# A nanobody on the basic, phenylalanine-lined face of bL17

## The site and the sequences

A phenylalanine on a helix is the landmark of this site: greasy, aromatic, and set in a surface otherwise crowded with lysines and arginines. It belongs to the target, bL17, a protein of the large subunit of the bacterial ribosome. Two more phenylalanines sit in a nearby loop, and a strand rich in basic residues runs alongside. The binder is a nanobody that meets this face with its three CDR loops and part of its framework.

All structures and all verdicts on binding here are computed; nothing has been measured at the bench. Residues are numbered sequentially along each chain, not by an antibody scheme.

Target sequence: MEHHKKFRKFGRTADYRKAFVWNLTRSLLLHGRIKTTATRAKEIRSFAEKMITRAKRDTLANRRLMLEKFDAKTVKKLFSEIAPLYKERPGGYTRILKWGNRKNDAAAVSIIELVK

Starting nanobody: QVQLVESGGGSVQAGGSLRLSCAASGKTFSILAMGWFRQAPGKEREGVAALSLAIEETYYADSVKGRFTVSLDNAKNTVYLQMNSLKPEDTALYYCAAASLYISDYFRPKKYNYWGQGTQVTVSA

Structure prediction before any mutation:
Amino acid sequence: MEHHKKFRKFGRTADYRKAFVWNLTRSLLLHGRIKTTATRAKEIRSFAEKMITRAKRDTLANRRLMLEKFDAKTVKKLFSEIAPLYKERPGGYTRILKWGNRKNDAAAVSIIELVK
Amino acid sequence: QVQLVESGGGSVQAGGSLRLSCAASGKTFSILAMGWFRQAPGKEREGVAALSLAIEETYYADSVKGRFTVSLDNAKNTVYLQMNSLKPEDTALYYCAAASLYISDYFRPKKYNYWGQGTQVTVSA
């Protein structure tokens, strides 16, 4: 007989969930690689690739726009380290790798990482 | 930006139960992991239980597996540590901690950037 331990996420609003996905996106940009649910990895991919595409145009206006969403450390890394790696690539800056399933409910877990 | 307040500590006889609470306030959307740590007199702070909000999984130190359960109440922004079958060696000051950056080492205190003040648990023989 199998017991599934499930915990609930903080917050229940759409605003909370959006902010949480932004925070995971920040973690991807800072660390280059994170583990999360497969569903969240897809959401993070969309956000991260849009941010990288915009950051390829390194202007004061674009840096200010990103500072509304991220801290200074993340913005500096995005513009100075990450975006230059993809200057000649039109997209596809991330990849999602299957990691496995959670033990409690078998939900899919994935790794999302920046492509070299 | 995040404040953590523990409660629920106290004295109990061996074999008893306690439930610790950790109320989170402020920018709780920034929390990616929560941990429970404990420190007995003269010992280093050690990890007891943790939860990852990024993959929604829980982790336990071997010494507490099967006796302690961590859970989260979203409505109250509160993390609980249910402690059953308590032993005298569980006596310690218990801390709640939160990490605002992604971590994969849940029992390393340096990975956590927000800490509560602690709540005392005393288990008598």
């Amino acid at each position: 007989m199998e017991h599934h331990k499930k915990f609930r996420k903080f917050g229940r609003t759409a605003d909370y969930r959006k902010a949480f996905v932004w925070n995971l996106t920040r973690s991807l940009l800072l660390h280059g690689r994170i583990k999360t649910t497969a569903t969240r990895a897809k959401e993070i991919r969309s956000f991260a690739e849009k941010m990288i595409t915009r950051a390829k145009r390194d202007t004061l206006a674009n840096r200010r726009l990103m500072l509304e969403k991220f801290d200074a450390k993340t913005v500096k890394k995005l513009f100075s380290e990450i975006a230059p790696l993809y200057k000649e690539r039109p997209g596809g800056y991330t990849r999602i790798l299957k990691w496995g399933n959670r033990k409690n409910d078998a939900a899919a877990v994935s790794i999302i990482e920046l492509v070299k | 930006q995040v404040q953590l307040v523990e409660s629920g500590g106290g004295s109990v006889q061996a074999g008893g139960s306690l439930r610790l609470s950790c109320a989170a306030s402020g920018k709780t959307f920034s929390i990616l992991a929560m941990g429970w740590f404990r420190q007995a007199p003269g010992k280093e702070r050690e990890g007891v239980a943790a939860l990852s909000l990024a993959i929604e999984e829980t982790y336990y130190a071997d010494s507490v597996k099967g006796r302690f359960t961590v859970s989260l109440d979203n409505a109250k922004n509160t993390v609980y540590l249910q402690m059953n079958s308590l032993k005298p060696e569980d006596t310690a000051l218990y801390y709640c901690a939160a990490a605002s950056l992604y971590i994969s080492d849940y029992f390393r205190p340096k990975k956590y950037n927000y800490w509560g003040q602690g709540t005392q648990v005393t288990v008598s023989a």

The landmark is the target's F20, and the loop pair is F7 and F10. The starting design is the first running best.

## CDR1 and CDR2 over the phenylalanines

Trial 1 is L51P. The binder's L51, in CDR2, rests against the target's F7. The L51P variant is likely to bind the target less avidly than the running best, which stays in place. The model finds no dependable placement for P51, so its contacts cannot be read. Proline is smaller and more rigid than leucine, which may suit this spot poorly.

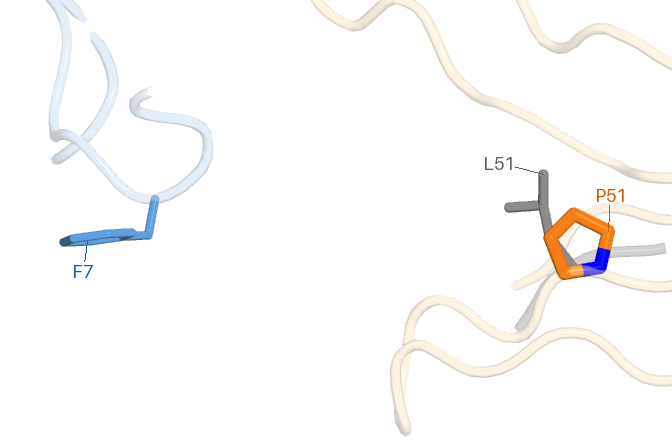
Close-up of L51P beside the target's F7, with the old side chain in gray, the new one in orange and target residues in blue. The close-ups each come from a single predicted structure, whose polar contacts are dashed; only those that persist from model to model count as bonds in the text.

Trial 2 is S30K, in CDR1. The backbone of S30 hydrogen-bonds to the target's N23. Scored S30K, with a predicted verdict of neutral; the running best is kept. The backbone of K30 makes the same bond, which probably explains why the replacement changes so little.

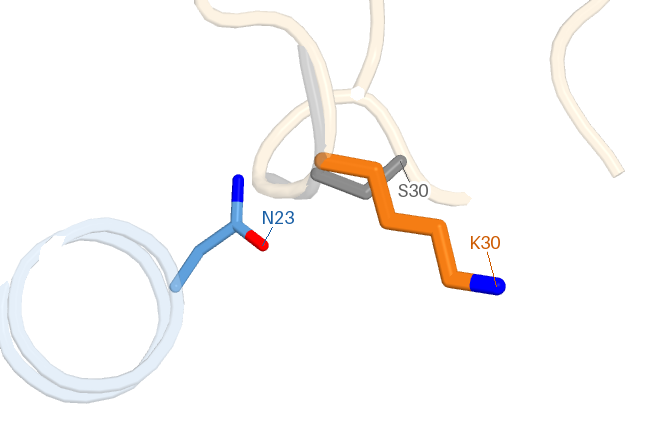
Close-up of S30K and the target's N23.

Trial 3 is A54V, in CDR2. The backbone of A54 hydrogen-bonds to T36 on the target's basic strand. Affinity annotation (A54V): a predicted decline from the running best, which is unchanged. V54 has no reliable modelled position. Valine is bulkier than alanine, and the space here may be tight.

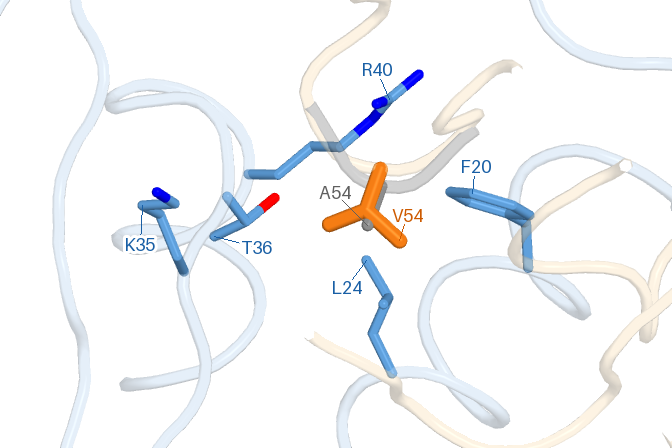
Close-up of A54V, with the target's F20, L24, K35, T36 and R40.

Trial 4 is L53I. L53, also in CDR2, lies against all three phenylalanines, F7, F10 and F20, while its backbone hydrogen-bonds to the target's R40. The affinity conferred by L53I is predicted to trail that of the running best by a wide margin, so the replacement is dropped. The model cannot place I53 with confidence. Isoleucine matches leucine in size and greasiness, so the difference in shape is the likelier problem.

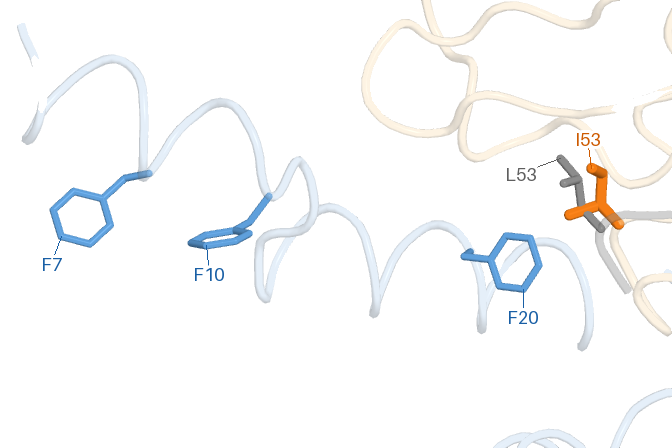
Close-up of L53I, with the target's F7, F10 and F20.

Trial 5 is S52M. S52 sits between those two leucines and only grazes the target's F7. With S52M applied, binding to the target is presumably reduced, and the running best stands. No trustworthy contacts emerge for M52. Methionine is much larger than serine and may crowd its neighbors, though the model does not show this directly.

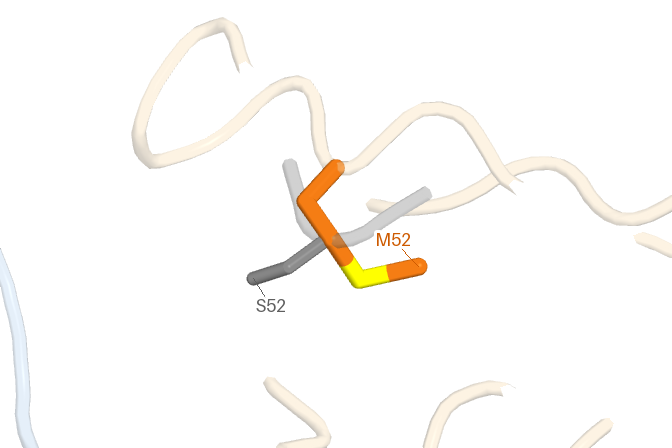
Close-up of S52M, where no target residue is close enough to be drawn.

Trial 6 is L53P, which returns to the leucine that touches F7, F10 and F20. Bottom line on L53P: much poorer binding is predicted, and the running best remains. P53 again lacks a dependable pose. Proline offers a smaller greasy surface than leucine, a plausible handicap against three aromatic rings.

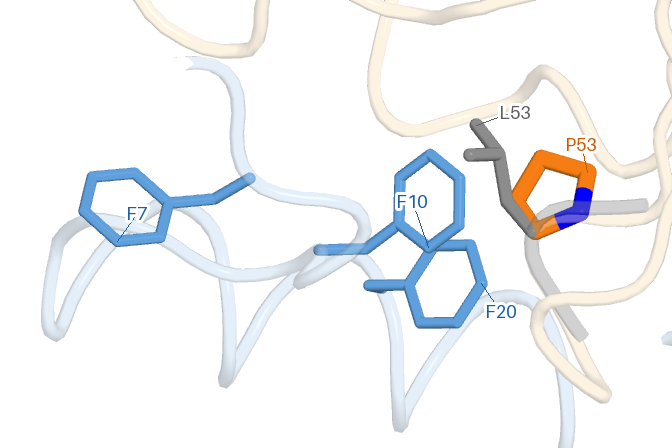
Close-up of L53P, with the target's F7, F10 and F20.

## CDR3 by the basic strand, CDR1 by the helix

Trial 7 is S104E, in CDR3. S104 has no steady contact with the target. The S104E variant is likely to bind the target more avidly than the running best, and it becomes the new running best. E104 comes only marginally close to the target's K35. Elsewhere, the binder's Y102 now rests against H31, while N74 in the framework lets go of F10. A negative charge facing a basic surface is the probable benefit.

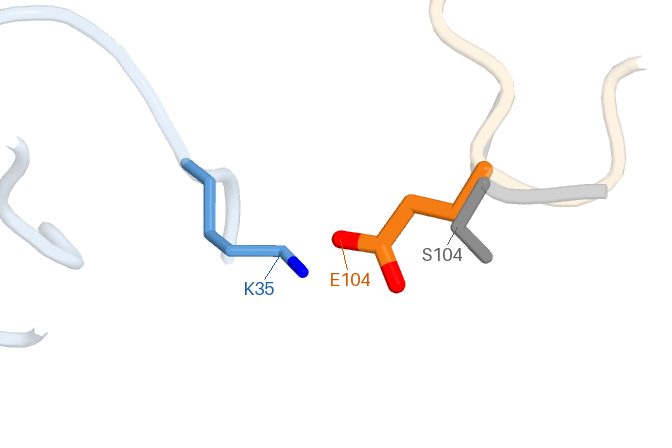
Close-up of S104E beside the target's K35.

Trial 8 is L32R. L32, in CDR1, nestles against the target's F20, N23 and L24. Scored L32R, with a predicted verdict of heavy loss; the running best is retained. R32 has no confident placement. A long, positively charged side chain likely fits badly where a greasy one sat, on a target already rich in positive charge.

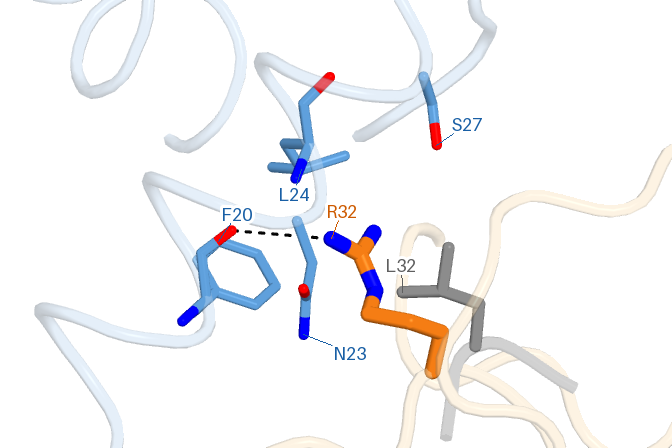
Close-up of L32R, with the target's F20, N23, L24 and S27.

Trial 9 is L32V, at the same leucine and the same three neighbors. Affinity annotation (L32V): no departure from the running best is predicted, and the replacement is not carried forward. V32 keeps only L24, while the backbone of Y102 gains a hydrogen bond to the target's S27. Valine is smaller but still greasy, which may be enough here.

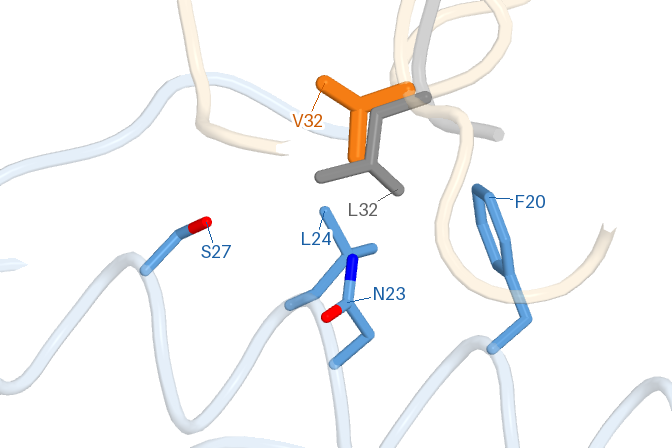
Close-up of L32V, with the target's F20, N23, L24 and S27.

Trial 10 is T28I + L101D + Y102G. T28 in CDR1 grazes the target's Y16, and L101 in CDR3 grazes R26. Y102 does far more: it lies against S27, H31 and I34, and its side chain hydrogen-bonds to the backbone of K35. The affinity conferred by T28I + L101D + Y102G is predicted to trail that of the running best, which holds. I28 still only grazes Y16. D101 forms a salt bridge with R26 and touches H31, and E104 forms one with R33, but G102 keeps just a backbone hydrogen bond to S27. Losing the tyrosine side chain may outweigh the new charge pairs, though three edits made together cannot be separated.

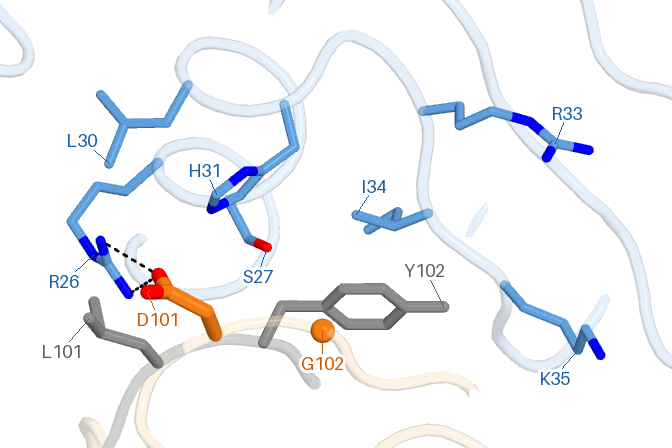
Close-up of Y102G and L101D, with the target's R26, S27, L30, H31, R33, I34 and K35.

Trial 11 is I31Y. I31, in CDR1, has a marginal contact with the target's F20. With I31Y applied, binding to the target is presumably maintained, and the running best is not replaced. Y31 skims F20 and N23. Its neighbor S30 picks up Y16, A19 and a hydrogen bond to N23, while F29 loses A19. The position seems to tolerate a larger aromatic residue, perhaps because it touches so little.

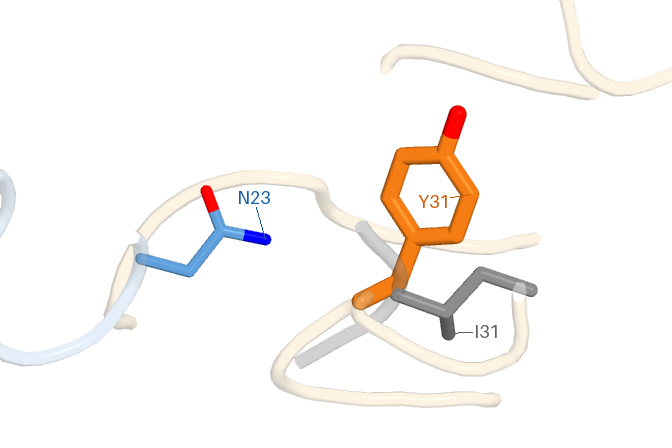
Close-up of I31Y beside the target's N23.

Trial 12 is T28I + L32H + A54H. T28 grazes Y16, L32 covers F20, N23 and L24, and the backbone of A54 hydrogen-bonds to T36 and R40. Bottom line on T28I + L32H + A54H: poorer binding is predicted, and the running best stays. Yet I28 now rests on Y16, H32 hydrogen-bonds to N23 and S27, and H54 touches L24 and bonds to K35, T36 and T37. The listed contacts do not explain the decline; H32 does give up F20, but the edits cannot be told apart.

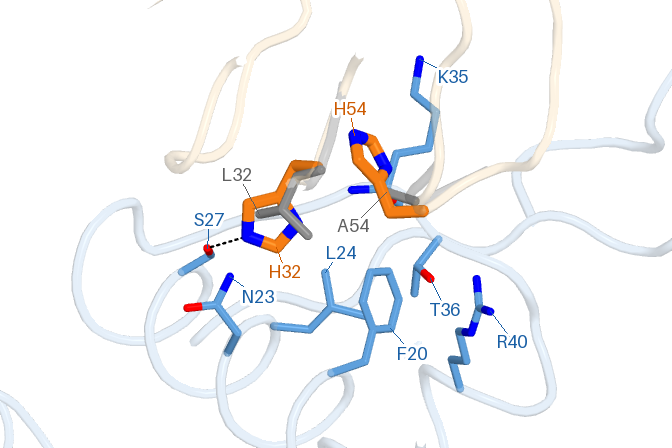
Close-up of A54H and L32H, with the target's F20, N23, L24, S27, K35, T36 and R40.

## The outer edge of CDR2 and the CDR3 tyrosine

Trial 13 is I55V + E57R + Y102N. In CDR2, I55 touches the target's K35, T36 and V109, with a backbone hydrogen bond to R102, and E57 lies against R102. Y102 holds S27, H31, I34 and the backbone of K35. The I55V + E57R + Y102N variant is likely to bind the target far less avidly than the running best, which is kept. The pose shifts. V55 keeps its packing but not the bond to R102, R57 moves to A106 and A107, and N102 loses H31. Placing a positive charge at 57 against a basic target may hurt, as may losing the aromatic ring at 102; the trial cannot say which matters more.

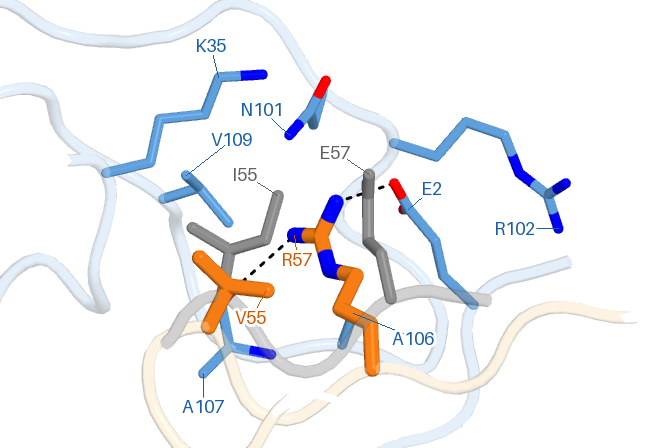
Close-up of I55V and E57R, with the target's E2, K35, N101, R102, A106, A107 and V109.

Trial 14 is Y102V, which changes that tyrosine alone. Scored Y102V, with a predicted verdict of large loss; the running best is unchanged. V102 has no dependable pose. Valine has neither an aromatic ring nor a hydroxyl, so it cannot replace the tyrosine's hydrogen bond to the backbone of K35.

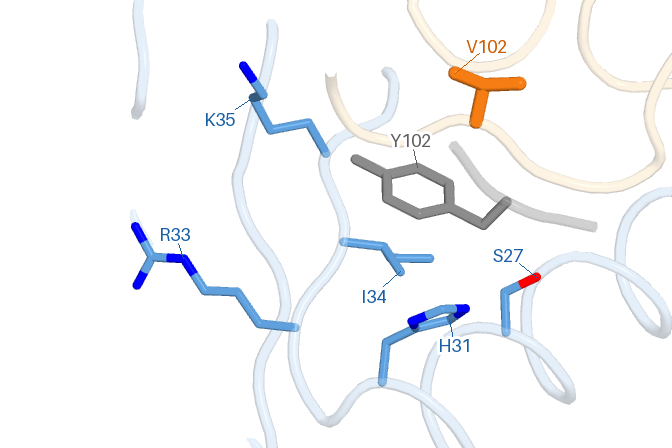
Close-up of Y102V, the variant laid onto the earlier design's pose, with the target's S27, H31, R33, I34 and K35.

Trial 15 is I31Y + I55A + L101I. I31 grazes F20, I55 touches K35, T36 and V109 and bonds to R102, and L101 grazes R26. Affinity annotation (I31Y + I55A + L101I): an improvement over the running best is predicted, and all three replacements are carried forward. The pose shifts again. A55 keeps only K35, while Y31 and I101 make marginal contacts. S30 gains F20 and E56 gains T37, but F29 leaves Y16 and A19, and E56 gives up its salt bridge with R102. Contacts are both won and lost, so they do not explain the gain, and no single edit can claim it.

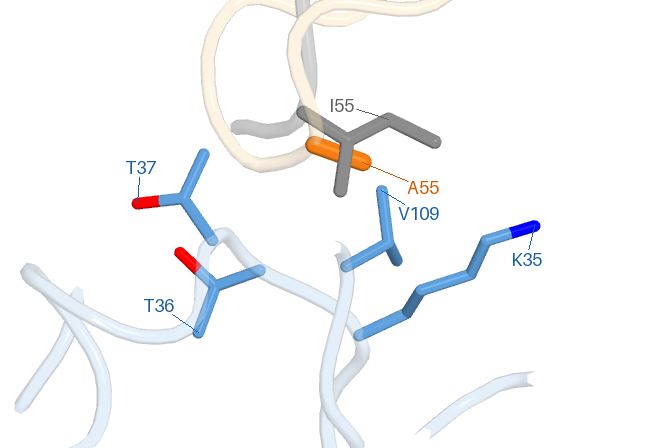
Close-up of I55A, with the target's K35, T36, T37 and V109.

Trial 16 is I101S, in CDR3. I101 only grazes the target's R26. The affinity conferred by I101S is predicted to exceed that of the running best, so this variant takes its place. S101 grazes R26 just as lightly, and S30 loses its hydrogen bond to the backbone of F20. The contacts leave the gain unexplained; a small polar residue may simply suit a spot with so little to grip.

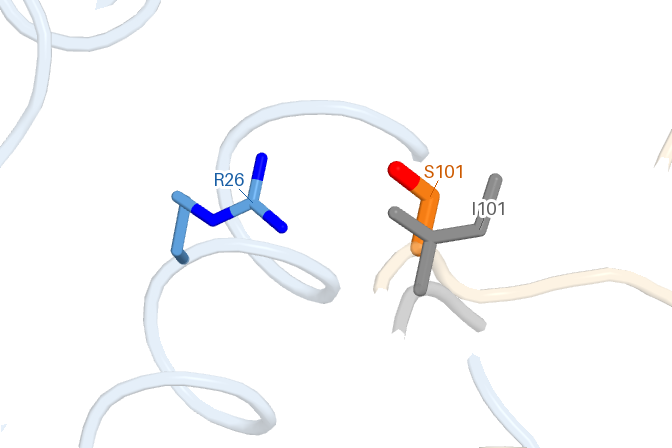
Close-up of I101S beside the target's R26.

Trial 17 is Y102H. Y102 still touches S27, H31 and I34 and hydrogen-bonds to the backbone of K35. With Y102H applied, binding to the target is presumably much reduced, and the running best stands. H102 stays against H31, I34 and K35, and its backbone bonds to S27, but the side-chain bond to the backbone of K35 is gone. Histidine is aromatic but smaller, so a ring alone seems insufficient.

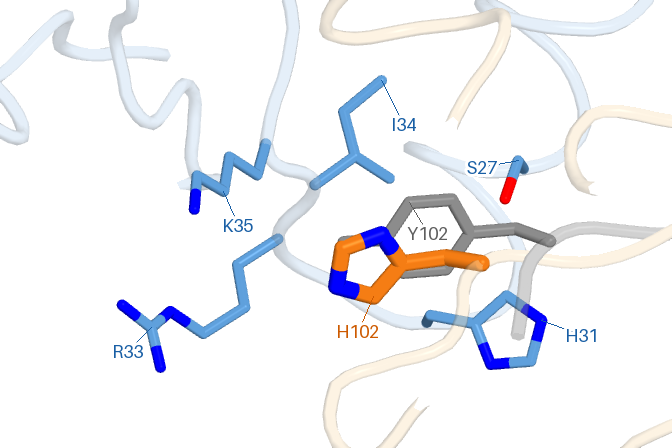
Close-up of Y102H, with the target's S27, H31, R33, I34 and K35.

## The overall best

The overall best is the variant from trial 16. It differs from the starting nanobody by I31Y, I55A, L101S and S104E, and is predicted to bind far better, with moderate confidence in the modelled interface.

Final nanobody: QVQLVESGGGSVQAGGSLRLSCAASGKTFSYLAMGWFRQAPGKEREGVAALSLAAEETYYADSVKGRFTVSLDNAKNTVYLQMNSLKPEDTALYYCAAASSYIEDYFRPKKYNYWGQGTQVTVSA

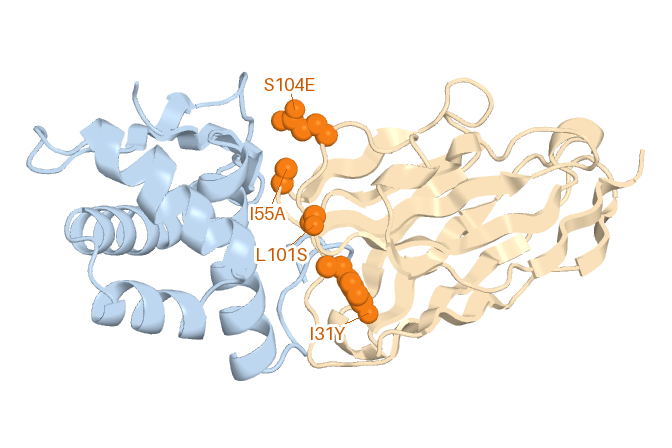
The whole final complex, with the target in pale blue, the binder in pale orange and the side chains that differ from the start as orange spheres.

## What this site wants from a binder

The predictions favor a greasy core ringed by polar and acidic groups. At 53, leucine should stay: both isoleucine and proline are predicted to cost a great deal. Leucine also looks preferable to proline at 51. Position 32 wants a greasy side chain, leucine or valine, and not arginine; histidine is doubtful, having been tried only alongside other edits.

Position 102 is the clearest anchor in CDR3. Tyrosine combines an aromatic ring with a hydrogen bond to the strand, and neither valine nor histidine is predicted to replace it. Glycine and asparagine appear only in losing combinations.

Because the target is so basic, acidic residues are worth keeping or adding around the rim. Glutamate at 104 is predicted to help, and in the final model E56 pairs with R40 and E57 with K35. Arginine at 57 looks unwise, though that evidence is mixed with other edits.

Small residues seem best at 52 and 54, where methionine and valine are predicted to hurt. Alanine at 55 and serine at 101 belong to the best design, but the benefit of alanine is not isolated. Positions 30 and 31 are more forgiving. Finally, added contacts are no guarantee: some variants that gain them are still predicted to bind worse.